The target is the UPF0125 protein HD_1828 from Haemophilus ducreyi.

Target sequence (residues named without a prefix): MVSESSQIVVEIIYAYPDQYFLKKISLDQPTTIQNVILQSGILAKYTEIDLRINKVGIFSRPAKLTDYVAHGDRIEIYRPLVADPKEIRRKRAAEQAQKA

Starting antibody Fv (heavy chain H: and light chain L:, each numbered sequentially): VH: EVQLLESGGGLVQPGGSLRLSCAASGFTFSEYIMNWVRQAPGKGLEWVSSISDILNRTYYADSVKGRFTISRDNSKNTLYLQMNSLRAEDTAVYYCAGVHPETGPRVWGQGTTVTVSS VL: DIQMTQSPSSLSASVGDRVTITCRSSQRINNRLNWYQQKPGKAPKLLIFVANNLASGVPSRFRGSGSETDFTLTISGLQPEDSATYYCQQTYDYPVTFGGGTKVEIK

Structure prediction before any mutation:
């Protein structure tokens, strides 16, 4: 008797224009996006990732860290839409100076 | 031996079109992020466009959006740039460039010259 | 867009000199900065990637350093074949942008 265990295989990706972290992960139980990210080792490699700030998605659609992954999902960690608050203040000051 | 070879440059009038090709050899083309980078005479380097199959994404510099289209044919190991509505400021040497996003190798072609002049 | 300010725009130095080229970004880019060398009529050649990693086949007299906004390319013991224009490039976010270049000439 051979029963295929319920194995979920997913990918996780974090991307710069010229580099990706891409890892395939096998799971033997229901697992959330957050737990996949924690198991992947990506946070140790990219210390700038903060899951309170970086948005995530599956197949280019927004997702929540608490969502469960399905077999064949590709989990995407996005860079922040909004830059460092200091950078935003600099850009706004520069824009104001140009208008003045 | 890793190579990129651009072709399709030439002289064209403003408003005209050209299609650039970049033939790749010596590496697994489908694994690479491919780019077009241009250099106007006597000027610096300017990124034009990128295509990444793994993200199924194309990206364009603001100066070329809506006029240029990047594409690739992995079965032919060829990168393309369709350039429409050409302007004098598009005059440049156009380089094909690739990077393997996981292992880091980078490759550049020799460039092809596009001249947009009346 | 991330602006890359490169300085100086040109310099002249003697064989054996230590040459320093700087590149500053308009926002923090972590370590996502490359350095290229370009000789007239030739394609750019990668020297340094990810701020401080020497590319294959590049002489060890080239060294990259810095992070976040301030980056430096150093040539220790300048050689005649190092006469070229040097560009920094950020790869932190689209659009990818280059510095304006630094032309290095041998006296």
């Amino acid at each position: 008797m051979v029963s295929e265990s319920s194995q979920i295989v997913v990918e996780i990706i974090y991307a710069y224009p010229d580099q990706y972290f891409l890892k395939k992960i096998s799971l033997d139980q229901p697992t959330t996006i957050q737990n996949v990210i924690l198991q992947s080792g990506i946070l140790a490699k990219y210390t700038e990732i903060d899951l309170r700030i970086n948005k995530v998605g599956i197949f280019s659609r927004p997702a929540k860290l608490t969502d469960y992954v399905a077999h064949g999902d590709r989990i995407e960690i996005y860079r922040p839409l909004v830059a460092d608050p200091k950078e935003i203040r600099r850009k706004r000051a520069a824009e104001q100076a140009q208008k003045a | 031996e890793v190579q990129l070879l651009e072709s399709g440059g030439g002289l064209v009038q403003p408003g005209g079109s050209l299609r650039l090709s970049c033939a790749a050899s010596g590496f697994t083309f489908s694994e690479y992020i491919m780019n077009w980078v241009r250099q106007a005479p006597g000027k610096g380097l300017e990124w034009v466009s990128s295509i990444s199959d793994i993200l199924n994404r194309t990206y364009y510099a603001d100066s070329v959006k809506g006029r240029f289209t990047i594409s690739r044919d992995n079965s032919k190991n060829t990168l393309y740039l369709q350039m429409n509505s050409l302007r004098a400021e598009d005059t440049a040497v156009y380089y094909c460039a690739g990077v393997h996003p996981e292992t880091g190798p980078r490759v550049w072609g020799q460039g092809t010259t596009v001249t947009v002049s009346s | 867009d991330i602006q890359m300010t490169q300085s100086p725009s040109s310099l002249s130095a003697s064989v054996g000199d230590r040459v320093t080229i700087t590149c500053r970004s308009s926002q923090r880019i972590n370590n996502r900065l490359n350095w290229y060398q370009q000789k007239p009529g030739k394609a750019p050649k990668l020297l340094i990637f990810v701020a401080n990693n020497l590319a294959s086949g590049v002489p060890s007299r080239f060294r990259g350093s810095g992070s976040e906004t301030d980056f430096t390319l150093t040539i220790s013991g300048l050689q005649p074949e190092d006469s070229a224009t040097y560009y920094c490039q950020q790869t932190y976010d689209y659009p990818v942008t280059f510095g304006g270049g630094t032309k290095v000439e041998i006296k």

All structures and binding effects described here are predicted by computation, and none was measured in a laboratory.

What happens when the starting design receives H:S52R and L:Y92L?

Result: Predicted binding is about the same, so the starting design is kept. In CDR-H2, H:R52 trades the serine's hydrogen bond to target Y20 for one to the backbone of Y16. In CDR-L3, L:L92 loses the tyrosine's packing against R79, but still rests on Y16 and keeps the backbone hydrogen bond to R79. The surviving contacts may explain the tolerance.

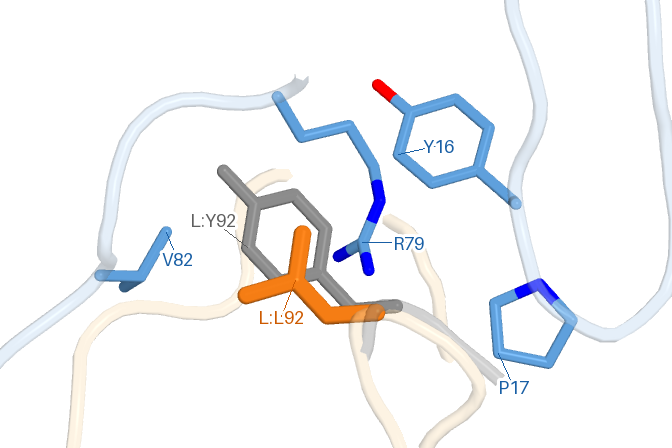
L:Y92L beside target Y16, P17, R79 and V82, with the old side chain gray, the new one orange and target residues blue. Throughout, dashed lines are the polar contacts of just the one model drawn; the discussion ignores those that don't recur across predictions.

How does a larger side chain fare in CDR-H2, with H:L55W?

Result: The mutation is computed to be neutral and is not kept. The leucine lies against target Y20, whereas the tryptophan lies against I13, R74 and E76. Elsewhere, L:R32 gains a salt bridge to D18 and L:Y92 stops packing against R79. The extra contacts bring no clear net benefit.

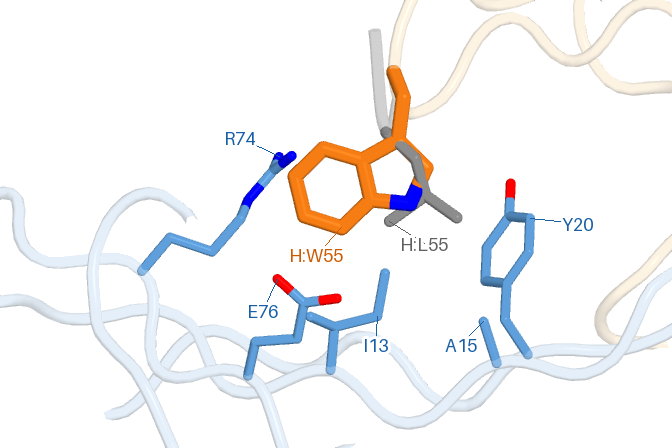
H:L55W among target I13, A15, Y20, R74 and E76.

What does H:V99P do in CDR-H3?

Result: It is predicted to weaken binding, so valine stays. The valine sits against target D18, which the proline only grazes. The antibody also shifts on the target: H:I33 loses its packing with D18, and H:P101 with Q19 and Y20. A new backbone hydrogen bond from H:E31 to Y20 and a salt bridge from L:R32 to D18 do not compensate. Proline restricts the backbone and may change how the loop sits.

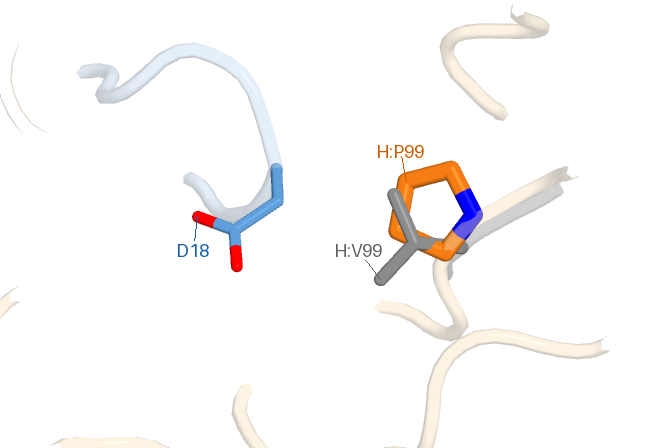
H:V99P near target D18, with the old binder laid onto the new pose.

What follows from pairing H:T103S with L:D93N?

Result: This mutant is expected to be a stronger binder and becomes the best design so far. Neither threonine nor serine at H:103 holds a lasting contact with the target. At L:93, a salt bridge to target R79 becomes a hydrogen bond from a neutral amide, and neighboring L:Y92 loses its packing with R79. These contacts do not explain the gain, and neither mutation can be credited alone.

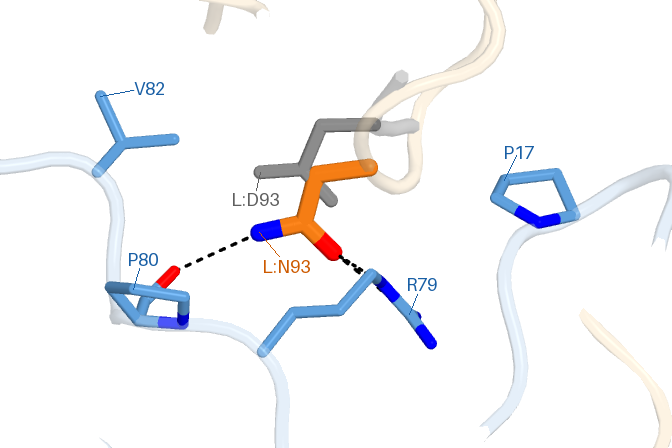
L:D93N beside target P17, R79, P80 and V82.

With that pair in place, how do H:S52I and L:N30Y fare?

Result: Together they are predicted to stabilize the complex, and both are carried forward. H:S52 has no persistent contact in this background, and the isoleucine just brushes target P17 and Y20. In CDR-L1, L:Y30 gives up the asparagine's hydrogen bond to E48 but still packs there, while L:N93 gains packing with R79. Added nonpolar surface may help, though either mutation could be responsible.

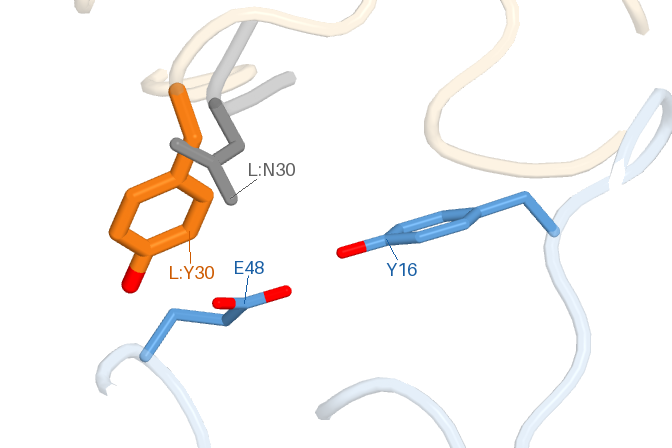
L:N30Y next to target Y16 and E48.

What if H:L55K and L:Y92R add positive charge to both chains?

Result: The mutant is predicted to bind much more weakly and is set aside. H:K55 contacts target I13, as the leucine now does. L:R92 keeps the Y16 contact and the backbone hydrogen bond to R79, but loses P80 and brings its charge close to R79, which also loses its packing with L:N93. Repulsion between the arginines is a plausible cause, especially as the earlier mutant with uncharged leucine at L:92 is tolerated.

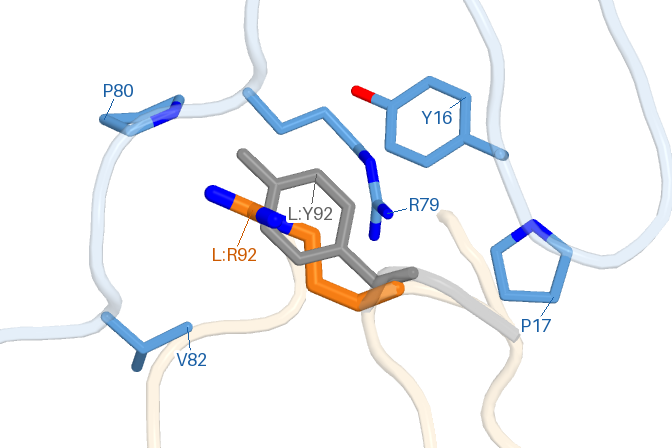
L:Y92R among target Y16, P17, R79, P80 and V82.

How does the light chain respond to L:Y30M and L:Y94N?

Result: The pair is computed to be unfavorable, so both tyrosines stay. Methionine still meets target E48 and asparagine still meets P17. The contact losses lie elsewhere: the hydrogen bond from L:N34 to D18, and the packing of L:R32 with Q19 and of L:N93 with R79. They seem to outweigh new packing of H:I52 with Y20 and of L:Y92 with R79.

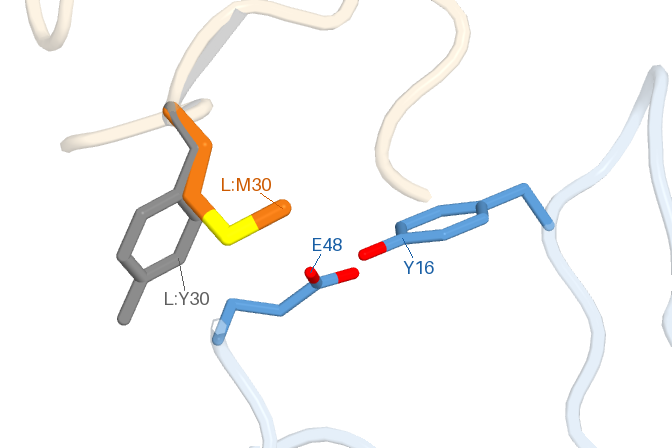
L:Y30M near target Y16 and E48, with the old binder laid onto the new pose.

What about the adjacent CDR-L3 mutations L:N93Q and L:Y94V?

Result: They are predicted to destabilize the complex greatly and are dropped. L:N93 hydrogen-bonds to target R79 and packs against it, while the longer glutamine only skims P17, R79 and V82. Valine keeps the P17 contact and H:I52 gains packing with Y20, but L:N34 again loses its bond to D18 and L:R32 its packing with Q19. Both amide length and the missing ring could matter.

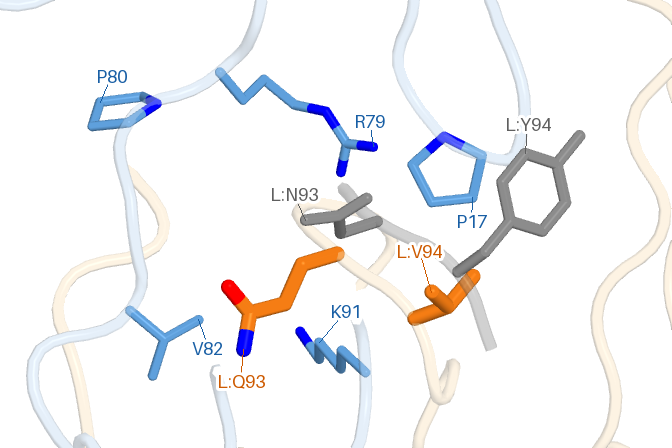
L:N93Q and L:Y94V with target P17, R79, P80, V82 and K91.

What comes of replacing two arginines, through H:R57L and L:R32H?

Result: This mutant is expected to be a far weaker binder, so the arginines remain. H:R57 forms a hydrogen bond to target S60 and a salt bridge to E76, neither of which leucine can supply. L:H32 keeps the Y16 contact but loses the arginine's salt bridge to D18 and its hold on Q19. The backbone bond between H:P101 and Y20 and the bond from L:N34 to D18 also go, although H:I52 gains packing with Y20. The lost charge pairing probably contributes.

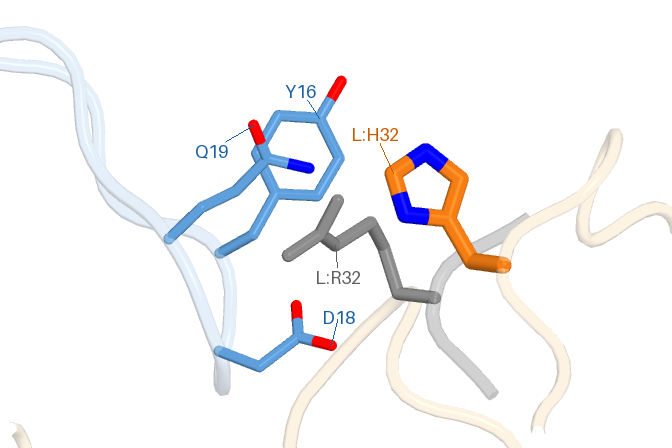
L:R32H beside target Y16, D18 and Q19.

What is the effect of a negative charge in CDR-H2, from H:N56D?

Result: Predicted binding hardly changes, and the asparagine stays. Neither side chain keeps a contact with the target, which likely leaves the new charge little to act on.

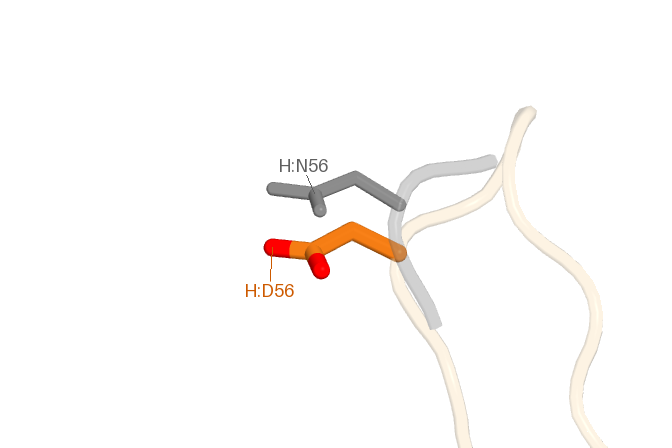
H:N56D, with no target residue close enough to draw.

How does L:Y94R fare as a single mutation?

Result: It is predicted to weaken binding sharply and is not adopted. The tyrosine rests on target P17, a common pairing of an aromatic ring with proline. The arginine loses that contact and places a positive charge near R79. L:Y92 gains packing with R79 as L:N93 loses it, and L:R32 loses its packing with Q19. Here the outcome belongs to one mutation, plausibly through both repulsion and removal of the ring.

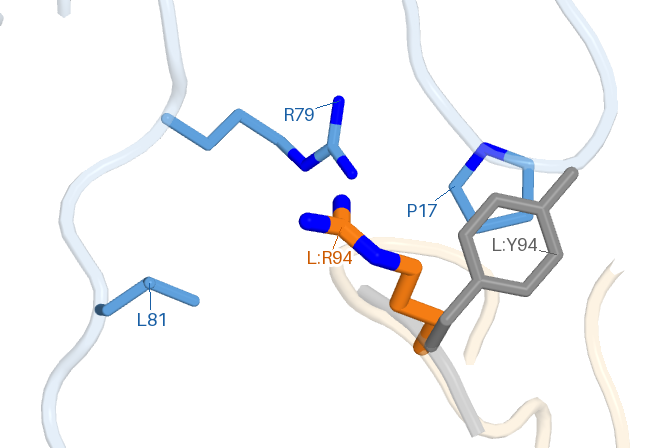
L:Y94R near target P17, R79 and L81.

What happens with L:R32K and L:Y94I together?

Result: The pair is computed to be strongly unfavorable and is discarded. Lysine stays against target Y16 but forms its salt bridge with E48, leaving D18 and Q19. Isoleucine still touches P17 and H:I52 gains packing with Y20. However, the hydrogen bonds from H:R57 to S60 and L:N34 to D18 disappear, L:N93 loses its packing with R79, and L:D1 nears the like-charged E87. Charge alone may not replace arginine at L:32, though L:Y94I clouds that inference.

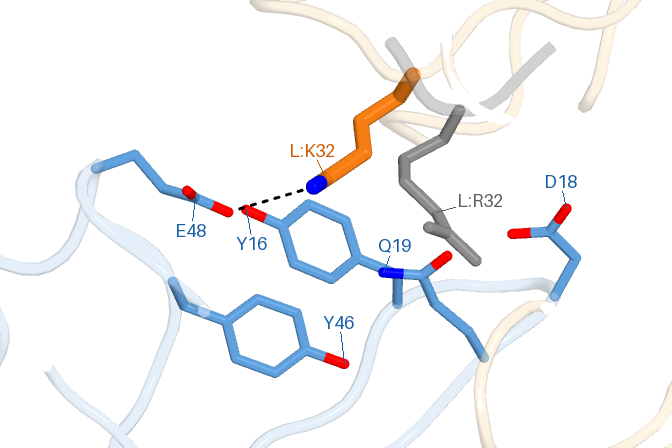
L:R32K among target Y16, D18, Q19, Y46 and E48.

What does H:H100N do in CDR-H3?

Result: The mutant is expected to bind about as well as the best design so far, which is retained. The histidine only grazes target D18, and the asparagine has no regular contact. L:N93 loses its packing with R79 here too, so that loss alone seems unlikely to explain the earlier setbacks.

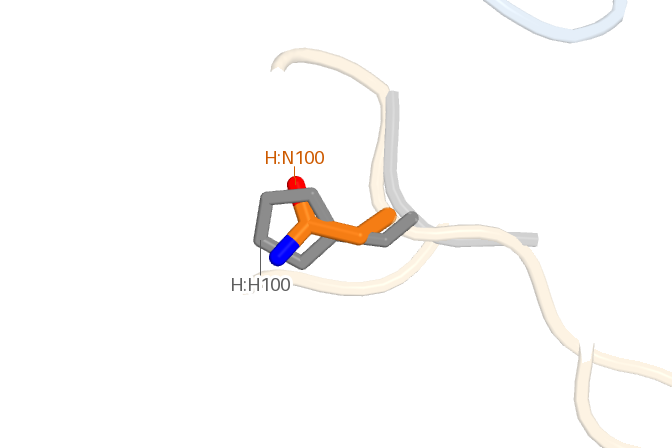
H:H100N, with no target residue near enough to show.

How do the smaller side chains of H:I52G and L:Y94V affect the complex?

Result: The mutant is predicted to bind far more weakly, and neither mutation is kept. Glycine removes the light touch of H:I52 on target P17 and Y20, valine still contacts P17, and L:N93 loses its packing with R79. These modest changes do not explain so large an effect. A more flexible CDR-H2 or poorer coverage of P17 might contribute.

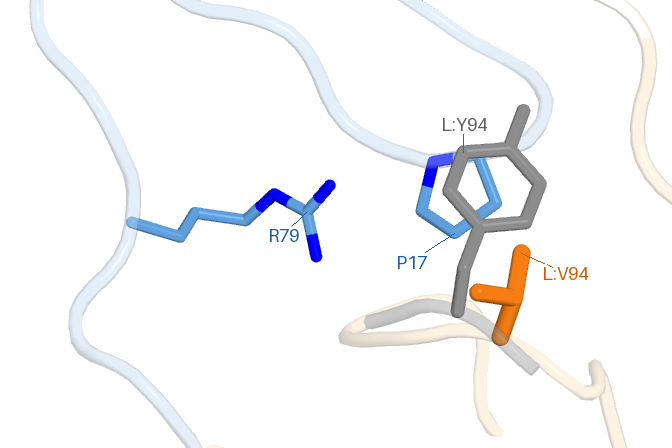
L:Y94V beside target P17 and R79.

What if H:P105S replaces a proline in CDR-H3?

Result: This mutation is predicted to strengthen binding and joins the best design so far. Neither residue has a sustained contact with the target. Elsewhere, H:I54 gains packing with I13 and L:Y92 with R79, while L:N93 loses its hydrogen bond to R79. The benefit appears indirect, perhaps because serine lets the loop settle differently.

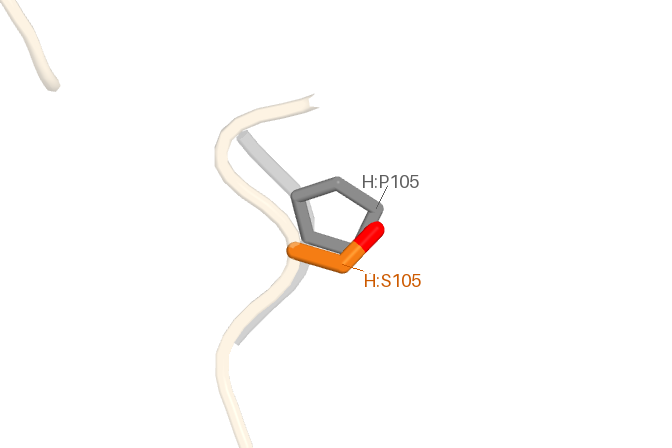
H:P105S, with no target residue within drawing range.

How does a bulky ring fare in CDR-H1, with H:I33W?

Result: It is computed to make little difference, so isoleucine stays. The isoleucine lies against target D18 and Y20. Tryptophan covers these as well as P17 and Q19, and H:E102 gains a contact with Y20. As with H:L55W, touching more of the target does not ensure tighter predicted binding.

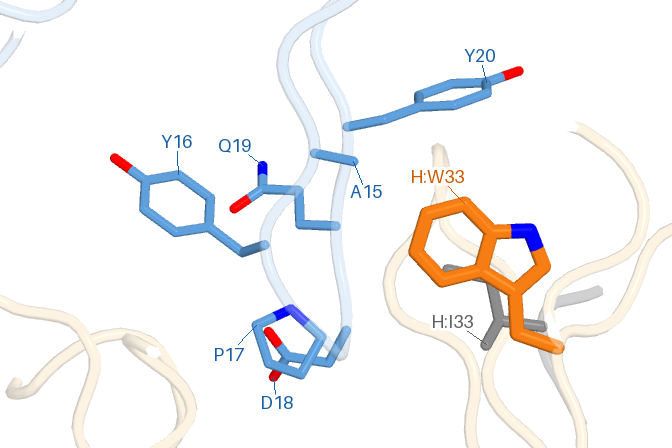
H:I33W alongside target A15 through Y20.

What does the combination of L:Y30V and L:Y94R do?

Result: It is predicted to destabilize the complex and is left out. Valine keeps the contact with target E48. This time L:R94 reaches P17, but it again sits near the like charge of R79. L:Y92 loses its packing with R79 and P80, and L:N93 swaps a hydrogen bond to the backbone of P80 for one to R79. Repulsion fits both L:Y94R mutants, although the part played by L:Y30V is unknown.

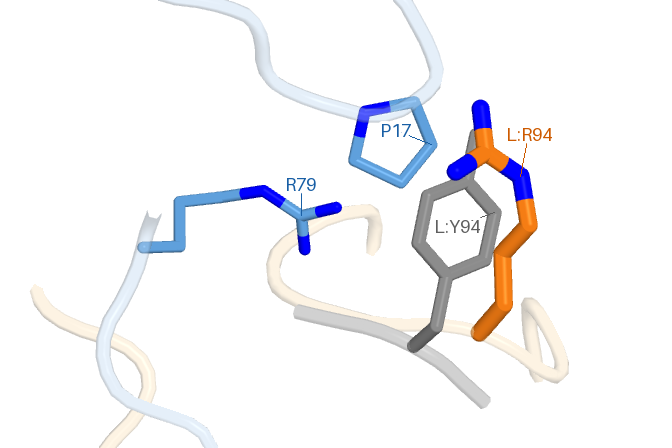
L:Y94R next to target P17 and R79.

The best design overall carries H:S52I, H:T103S, H:P105S, L:N30Y and L:D93N. It is predicted to bind much more tightly than the starting design, with moderate confidence in the modelled interface.

Final sequence: VH: EVQLLESGGGLVQPGGSLRLSCAASGFTFSEYIMNWVRQAPGKGLEWVSSIIDILNRTYYADSVKGRFTISRDNSKNTLYLQMNSLRAEDTAVYYCAGVHPESGSRVWGQGTTVTVSS VL: DIQMTQSPSSLSASVGDRVTITCRSSQRIYNRLNWYQQKPGKAPKLLIFVANNLASGVPSRFRGSGSETDFTLTISGLQPEDSATYYCQQTYNYPVTFGGGTKVEIK

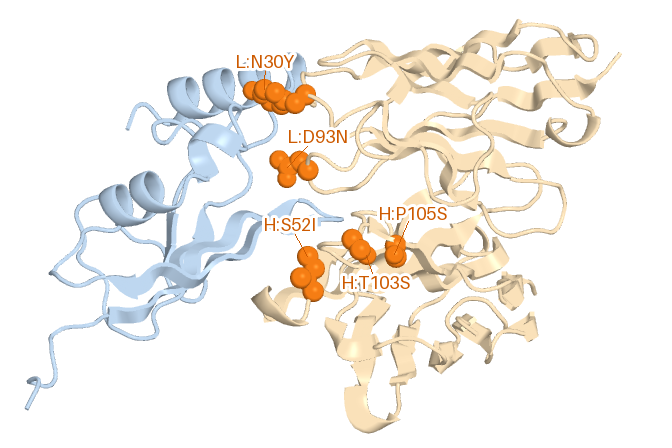
The whole final complex, with the target pale blue, the binder pale orange and side chains that differ from the start as orange spheres.

The predictions favor a binder that surrounds target Y16 through Y20. The acidic D18 takes salt bridges from H:R106 and L:R32, hydrogen bonds from L:N34 and L:T91, and packing from H:I33 and H:V99. Nonpolar surface suits its neighbors: L:Y92 on Y16, L:Y94 and L:V96 on P17, and H:I54 and H:P101 on Y20. On the flanks, the favored design has arginine at H:57 for S60 and E76, and a short, neutral amide at L:93 beside R79, P80 and V82. Isoleucine at H:52 and tyrosine at L:30 are favored as a pair, as are L:N93 and H:S103, while serine at H:105 helps without direct contact.

The predictions argue against positive charge at L:92 or L:94 near target R79, and against proline at H:99. They also favor keeping the arginines at L:32 and H:57, though these are changed only in double mutants. Tyrosine is the safest choice at L:94, since every mutant that replaces it is expected to be a weaker binder, even when the new side chain still reaches P17.